Client: The target is a nucleotidyltransferase domain-containing protein from a Poribacteria bacterium, possibly just one domain of it.

Target sequence: MGETMVTPEKAIKTLLRRHEHQQKMARQRAEKAWESLPKLARILSDNYGAERVILFGSLAREEFRINSDIDLAVSGMPTENYFKALGHLLMESLYSCDLVAIEDAPDLLRQRIEEDGVILYDGERDRIN

Starting minibinder: MAEKSLEELAKEAAKKDPDAEARYMAVEFLLDNPDASDEKIEQRFSRDPKALEFARKLARKFRRARRRRRRR

Folding the sequences together gives this model.
């Protein structure tokens, strides 16, 4: 330990390697989260009647971290389905999920969904097709 | 074609994630007891730390959603 020169440059290099590894892990996690989104959107639309499904939050902003939730917003989903839908998502996803009915969202949250949102499902578009 | 029950969904999820049964039990309990207090949750899951953790987190999500709906 003492014989192997512990230089500032060597210590910095070790820290940079660890930082790069953590960034790689976060990117891999985000990629897997993105791959799961079509399944989650189909659950919300097919099983619970959502007319639109929108991704928002850190995954949509490309800031997804190890502890981040997948944040999903829905519109047009029957109110009585909300808690069952959230439960179903949590059983199907390896990642913690949060679910927001846009009709119930405070104005500030609705604005963020509009600004950051990525449409995953739109029943009007599917009906046309 | 037939709508899957929460039990069937939990069995399928357990194949993917060893903690899925704990999540299933927490979800089922809170769907049956949506206004459960923290004390009731602790009593139900006192011997299953993973289910307790999931139930506490889920209860907080449910309370936030109900608060959003009650905006009066």
């Amino acid at each position: 330990m003492g014989e192997t020169m512990v230089t500032p440059e060597k210590a910095i290099k070790t820290l940079l390697r660890r930082h790069e590894h953590q960034q790689k892990m976060a990117r891999q996690r985000a990629e897997k989260a993105w791959e799961s989104l079509p399944k989650l959107a189909r659950i919300l639309s097919d099983n619970y009647g959502a007319e639109r499904v929108i991704l928002f939050g850190s995954l949509a902003r490309e800031e997804f971290r190890i502890n981040s939730d997948i944040d999903l917003a829905v519109s047009g989903m029957p109110t009585e389905n909300y808690f069952k839908a959230l439960g179903h998502l949590l059983m199907e996803s390896l990642y913690s999920c949060d679910l927001v009915a846009i009709e119930d969202a405070p104005d500030l949250l609705r604005q963020r969904i509009e600004e950051d949102g990525v449409i995953l499902y739109d029943g009007e578009r599917d009906r046309i097709n | 074609m037939a709508e899957k029950s929460l039990e069937e969904l939990a069995k399928e999820a357990a194949k993917k994630d060893p903690d899925a049964e704990a999540r299933y039990m927490a979800v089922e309990f809170l769907l049956d007891n949506p206004d459960a207090s923290d004390e009731k949750i602790e009593q139900r899951f006192s011997r299953d730390p993973k289910a307790l953790e999931f139930a506490r987190k889920l209860a907080r999500k449910f309370r936030r959603a109900r608060r959003r709906r009650r905006r009066r």

How does this design sit?

Consultant: Every structure and outcome here is computed, and none is an experimental measurement. The binder's second and fourth helices lie against a largely hydrophobic helical face of the target. Binder Tyr24, Val27, Leu31, Leu58 and Phe62 cover target Phe83, Leu86, Gly87 and Met91. Alongside, binder Lys61, Arg64 and Arg69 form salt bridges with target Asp69, Asp98 and Asp104, respectively.

Client: What happens with D17S+K61I+R71L in the binder?

Consultant: It comes out behind the start in the prediction, with no reliable pose. Binder Asp17 originally rests on target Leu94, and Arg71 grazes Pro106. Isoleucine cannot reproduce binder Lys61's salt bridge to target Asp69, a possible cost, but the three replacements can't be separated.

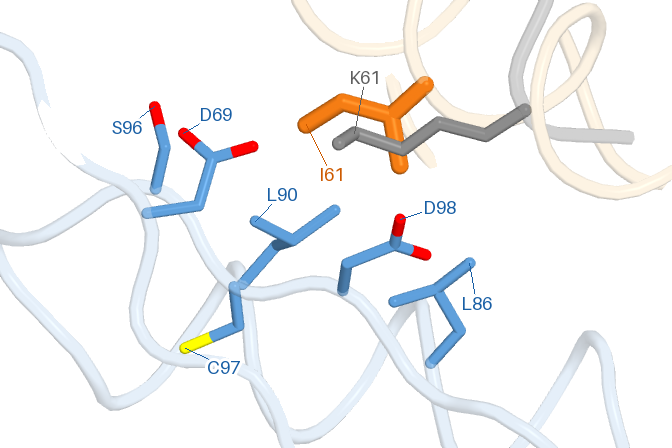
K61I is shown near target Asp69, Leu86 and Cys97, with the old side chain gray, the new one orange and target residues blue. The close-ups each come from a single predicted structure, whose polar contacts are dashed; the text goes by what most predictions agree on, which may be fewer bonds.

Client: And R66L?

Consultant: This mutant comes out ahead and becomes the current lead. In the fourth helix, binder Arg66 only brushes target Phe83, whereas leucine packs against it. A nonpolar side chain probably suits that aromatic ring better, even though binder Arg69 loses its packing on target Asp104.

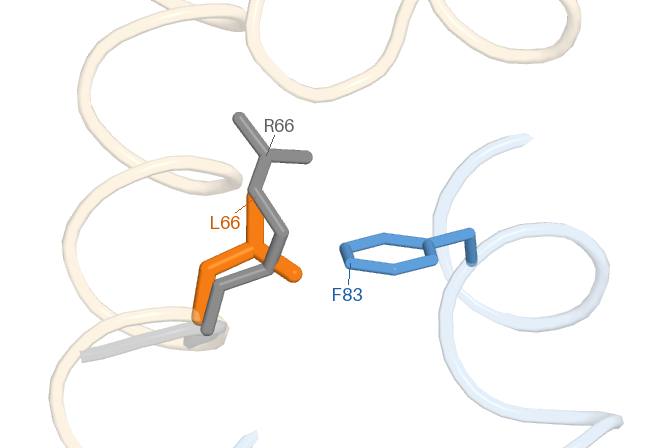
R66L is shown beside target Phe83.

Client: With Leu66 kept, how does D17W+Y24I+A65F fare?

Consultant: The prediction puts it behind the current lead. It alters the binder residues touching target Leu94, Met91 and the Tyr82/Phe83 pair. The two new rings might crowd the interface, but without a trustworthy pose that is a guess.

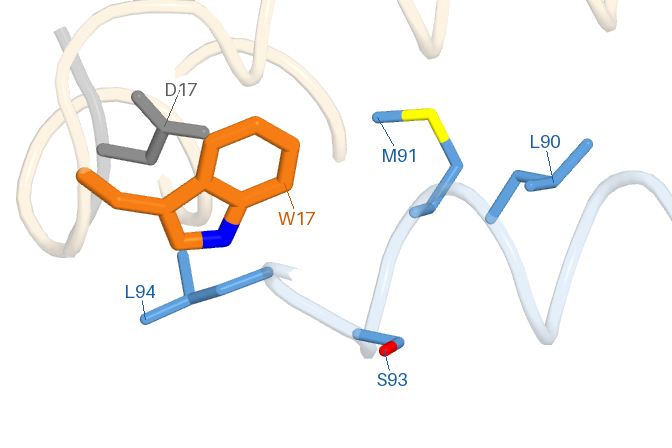
D17W, laid onto the earlier design's pose, is shown near target Met91 and Leu94.

Client: What about A13I?

Consultant: It comes out level, so it is left out. Binder Ala13, in the first helix, touches target Met91. Isoleucine makes no consistent contact here, while binder Val27 picks up Met91, perhaps offsetting the loss.

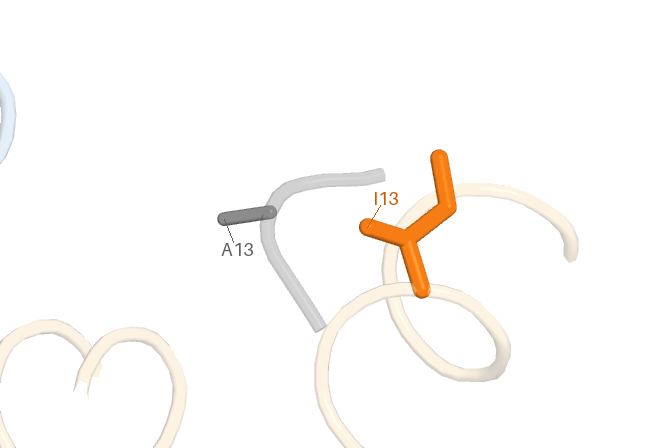
A13I is shown with the old binder laid onto the new pose and no target residue close enough to draw.

Client: How does K61R do?

Consultant: It falls behind in the prediction, and its placement is uncertain. Binder Lys61 pairs with target Asp69, packs on Leu86 and hydrogen-bonds to the Cys97 backbone. Arginine keeps the charge, so the site may also depend on lysine's smaller tip.

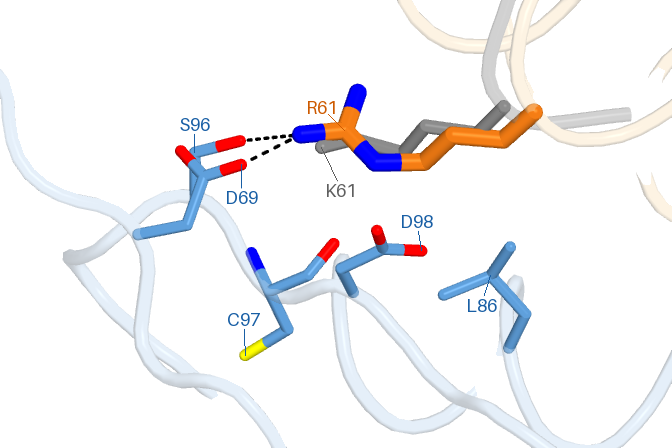
K61R is shown near target Asp69, Leu86 and Cys97.

Client: And F62K?

Consultant: That comes out far behind, with no dependable pose. Binder Phe62 lies against target Phe83 and Leu86. Lysine removes the ring and presumably brings a charge into a greasy patch, where shedding its water is costly.

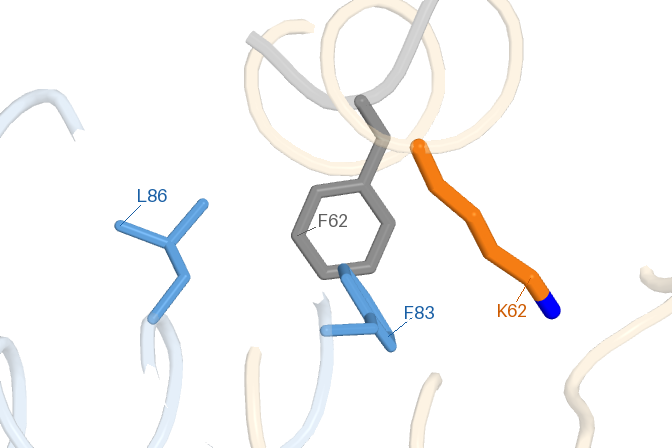
F62K is shown beside target Phe83 and Leu86.

Client: What does A13I+F54Y+R68W give?

Consultant: It comes out far ahead and is the new current lead, with all three replacements kept. Binder Arg68 touches target Asp104 and Pro106; tryptophan keeps both and adds Val100, Ala105 and Leu109, a nonpolar surface suited to a broad ring. Binder Ile13 now meets target Met91 and Glu92, and Arg23 gains a hydrogen bond to the Met91 backbone. Binder position 54 has no lasting target contact before or after. This mutant alone can't apportion the credit.

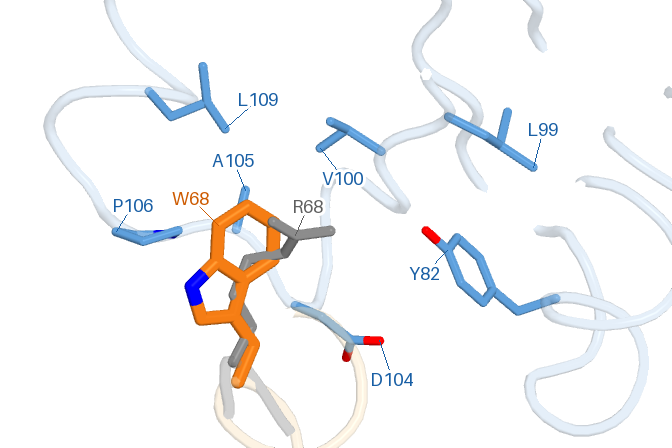
R68W is shown among target Val100, Asp104, Ala105, Pro106 and Leu109.

Client: How about L58M on that design?

Consultant: The prediction has the two about even, so leucine stays. Binder Leu58 touches target Leu86 and Leu90, while methionine keeps only Leu90. Elsewhere, binder Ala65 gains target Phe83, while binder Leu31 and Lys61 lose some packing. Either hydrophobic chain seems acceptable.

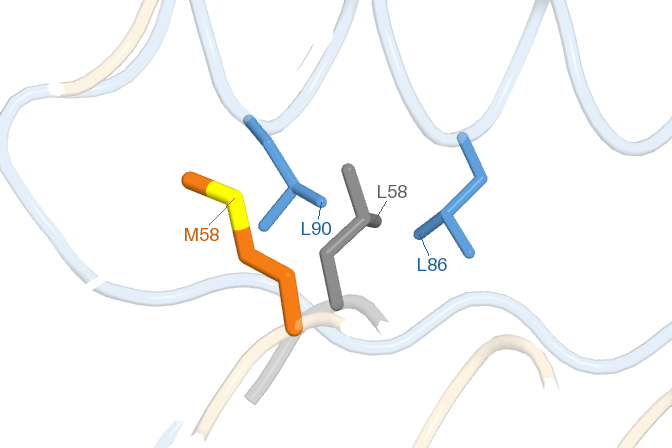
L58M is shown beside target Leu86 and Leu90.

Client: What is the result for A10E+L31A+R69L?

Consultant: It lands far behind, and the model can't place it with confidence. Binder Ala10 only skims target Met91, but Leu31 covers target Phe83 and Lys84, and Arg69 bonds to target Asp104 and the Thr79 backbone. Shrinking the leucine and removing the arginine's charge could both hurt.

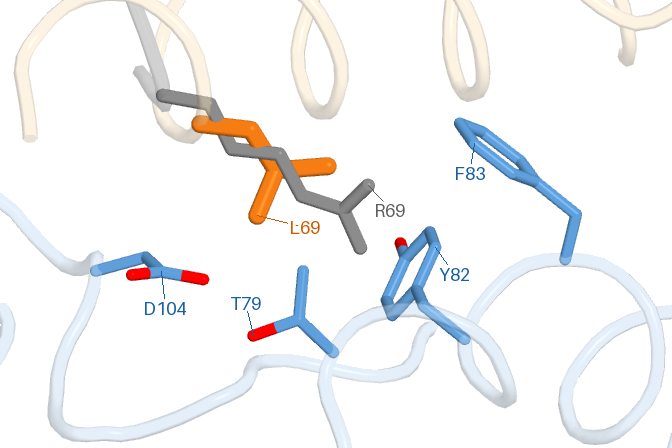
R69L is shown near target Thr79, Tyr82, Phe83 and Asp104.

Client: And L9F?

Consultant: It comes out neither ahead nor behind, and isn't kept. Binder Leu9 rests on target His88 and Glu92, whereas phenylalanine just grazes Glu92. Binder Ile13 also loses its contacts, and Arg23 its bond to target Met91. The contacts don't explain why this costs so little.

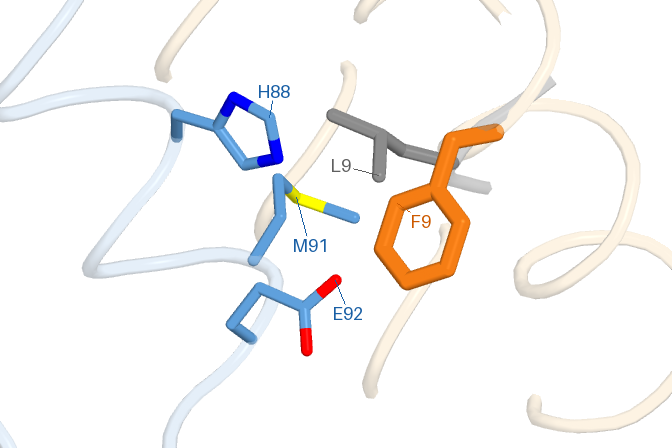
L9F is shown near target His88, Met91 and Glu92.

Client: Where does R23F stand?

Consultant: Behind the current lead in the prediction. From the second helix, binder Arg23 hydrogen-bonds to the backbone of target Leu90 and Met91. Phenylalanine packs against both and against Tyr95, but its ring can't donate hydrogen bonds. The added packing apparently fails to make up for them.

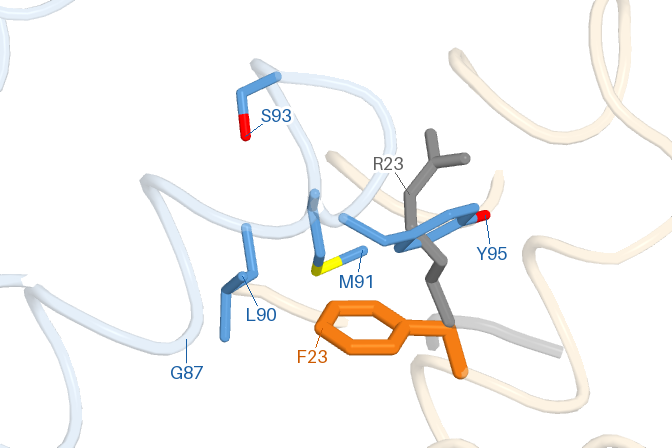
R23F is shown near target Leu90, Met91 and Tyr95.

Client: What does W68R do?

Consultant: This reversion comes out far behind. Binder Arg68 holds only target Asp104 and Pro106, giving up Val100, Ala105 and Leu109. Because nothing else is replaced, it isolates tryptophan's importance and suggests that R68W supplies much of the earlier gain.

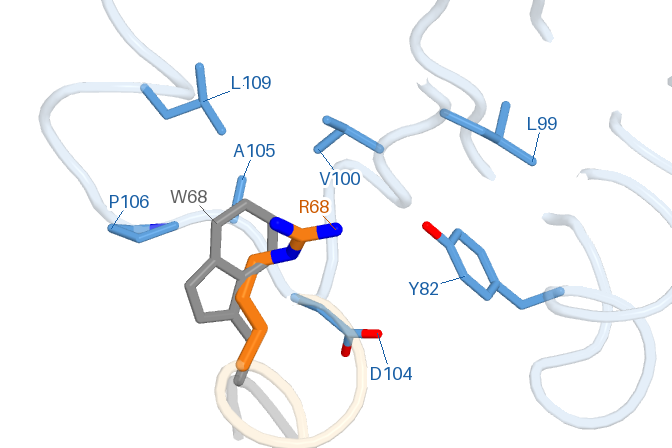
W68R is shown among target Val100, Asp104, Ala105, Pro106 and Leu109.

Client: And A2I?

Consultant: The prediction is essentially unchanged, so alanine remains. Neither side chain at this end of the binder stays in touch with the target. Binder Ile13 loses target Glu92, with no evident penalty.

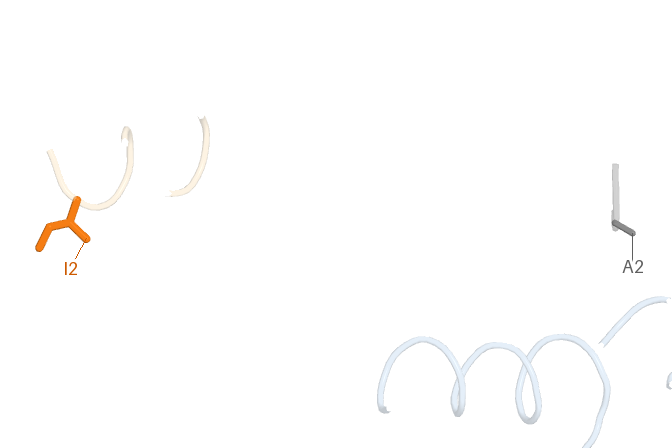
A2I is shown with the old binder laid onto the new pose and no target residue near enough to draw.

Client: How does V27E compare?

Consultant: It trails by a wide margin in the prediction. Binder Val27 sits against target Gly87 and Met91, and so does glutamate, but neither target residue can balance its charge. Burying an unpaired acid is the likely cost. Binder Arg23 also loses its bond to the Met91 backbone.

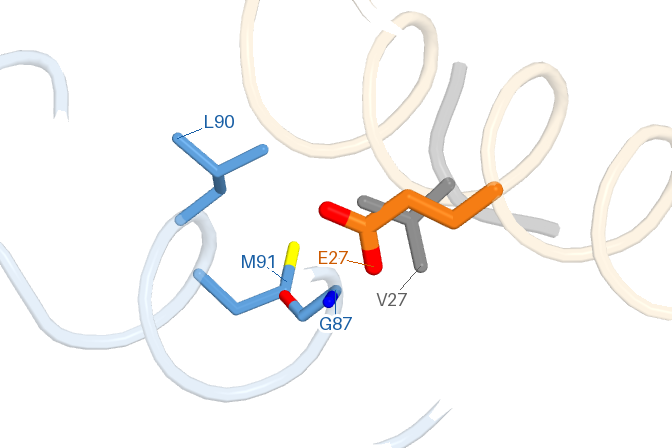
V27E is shown near target Gly87, Leu90 and Met91.

Client: What about R69Y?

Consultant: That mutant comes out well behind. Tyrosine still packs on target Thr79, but binder Arg69's hydrogen bond to that backbone and its salt bridge to target Asp104 both disappear. The site appears to need those polar links more than bulk.

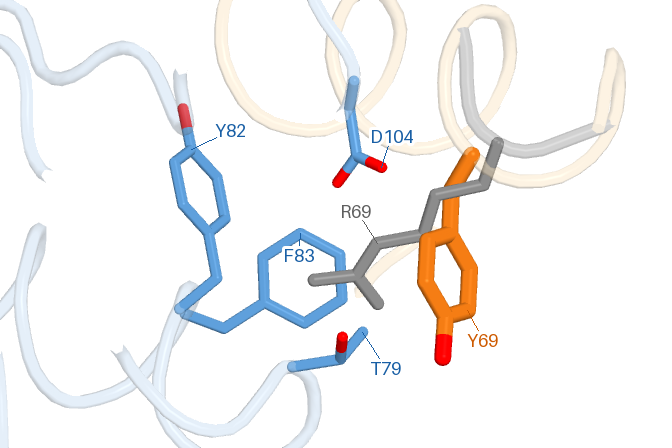
R69Y is shown near target Thr79 and Asp104.

Client: And D17N?

Consultant: It comes out ahead and takes over as the current lead. In a binder loop, Asp17 simply rests on target Leu94. Asparagine keeps that contact and adds hydrogen bonds to the backbone of target Met91 and Glu92. Its amide can donate to backbone carbonyls, which a charged aspartate cannot, and that probably explains the gain. Binder Arg23 now packs on target Met91 and shifts its hydrogen bond from there to Ser93.

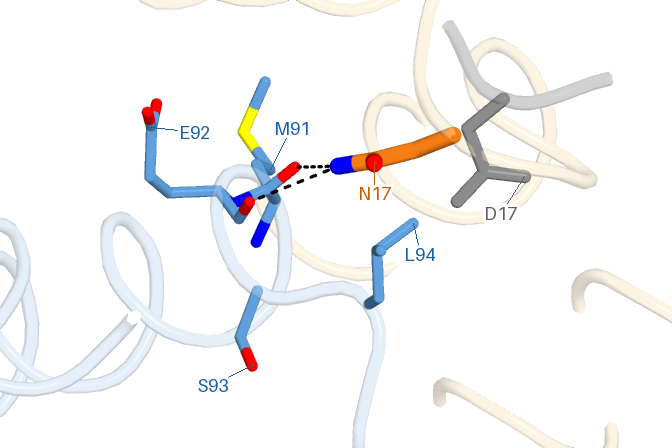
D17N is shown beside target Met91, Glu92, Ser93 and Leu94.

Client: With Asn17 in place, how does R23N+A65L+R71F fare?

Consultant: The prediction leaves it far behind, without a credible pose. Asparagine may be too short for binder Arg23's bonds to target Leu90 and Ser93, and leucine may crowd target Tyr82 where binder Ala65 fits. Binder Arg71 has only a glancing contact with target Pro106. No single replacement can be blamed.

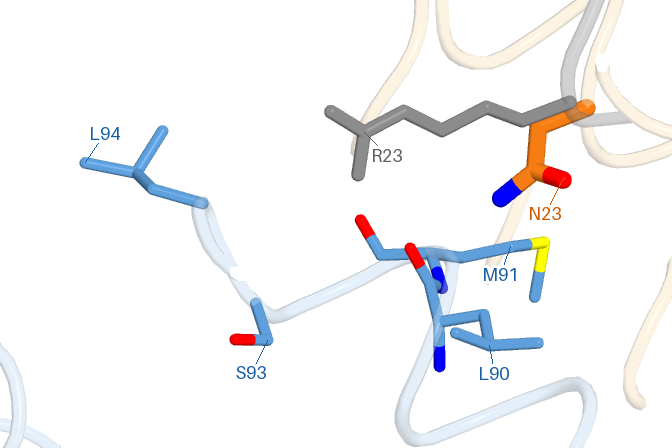
R23N is shown near target Leu90, Met91, Ser93 and Leu94.

Client: And K16R?

Consultant: It comes out roughly even and isn't carried forward. Arginine adds a salt bridge to target Glu92 but, like binder Lys16, sits near the positive charge of target Lys39. Binder Arg69 also loses its packing on target Thr79. An extra salt bridge need not bring a net gain.

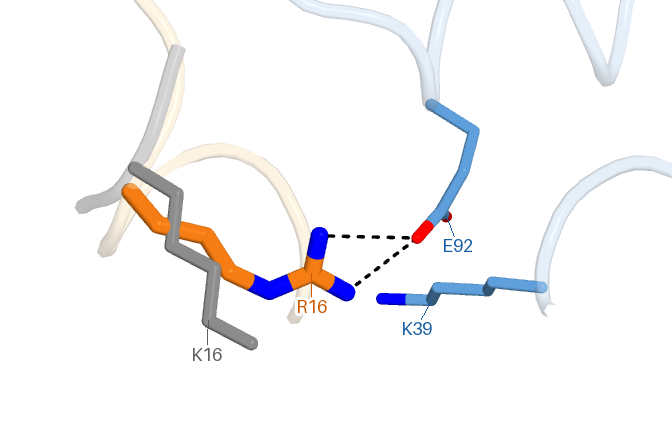
K16R is shown near target Lys39 and Glu92.

Client: Which design is best overall?

Consultant: The one carrying A13I+D17N+F54Y+R66L+R68W. It comes out far ahead of the start in the prediction, with a confidently modelled interface. Its Tyr54 now touches target Leu90, although F54Y is never tested alone.

Its sequence: MAEKSLEELAKEIAKKNPDAEARYMAVEFLLDNPDASDEKIEQRFSRDPKALEYARKLARKFRRALRWRRRR

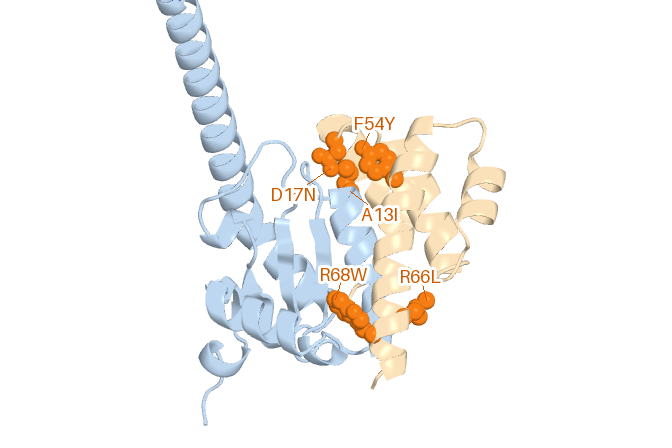
The whole final complex is shown with the target pale blue, the binder pale orange and the side chains that differ from the start as orange spheres.

Client: What does this target want from a binder?

Consultant: The predictions favor nonpolar cover over the target's helical face: binder Val27 against target Gly87 and Met91, Phe62 against Phe83 and Leu86, and Leu66 against Phe83. They strongly favor tryptophan at binder position 68, spanning the target patch from Val100 to Leu109.

Around that packing, they favor polar groups with specific partners. Binder Asn17 and Arg23 bond to the target backbone from Leu90 to Ser93, binder Lys61 pairs with target Asp69, and binder Arg69 with target Asp104. Binder positions 2, 9, 13, 16 and 58 tolerate the single replacements tried.

The changes to avoid, by these predictions, are a charge at binder position 27 or 62, arginine at 61 or 68, and an aromatic ring in place of the hydrogen-bonding arginine at 23 or 69.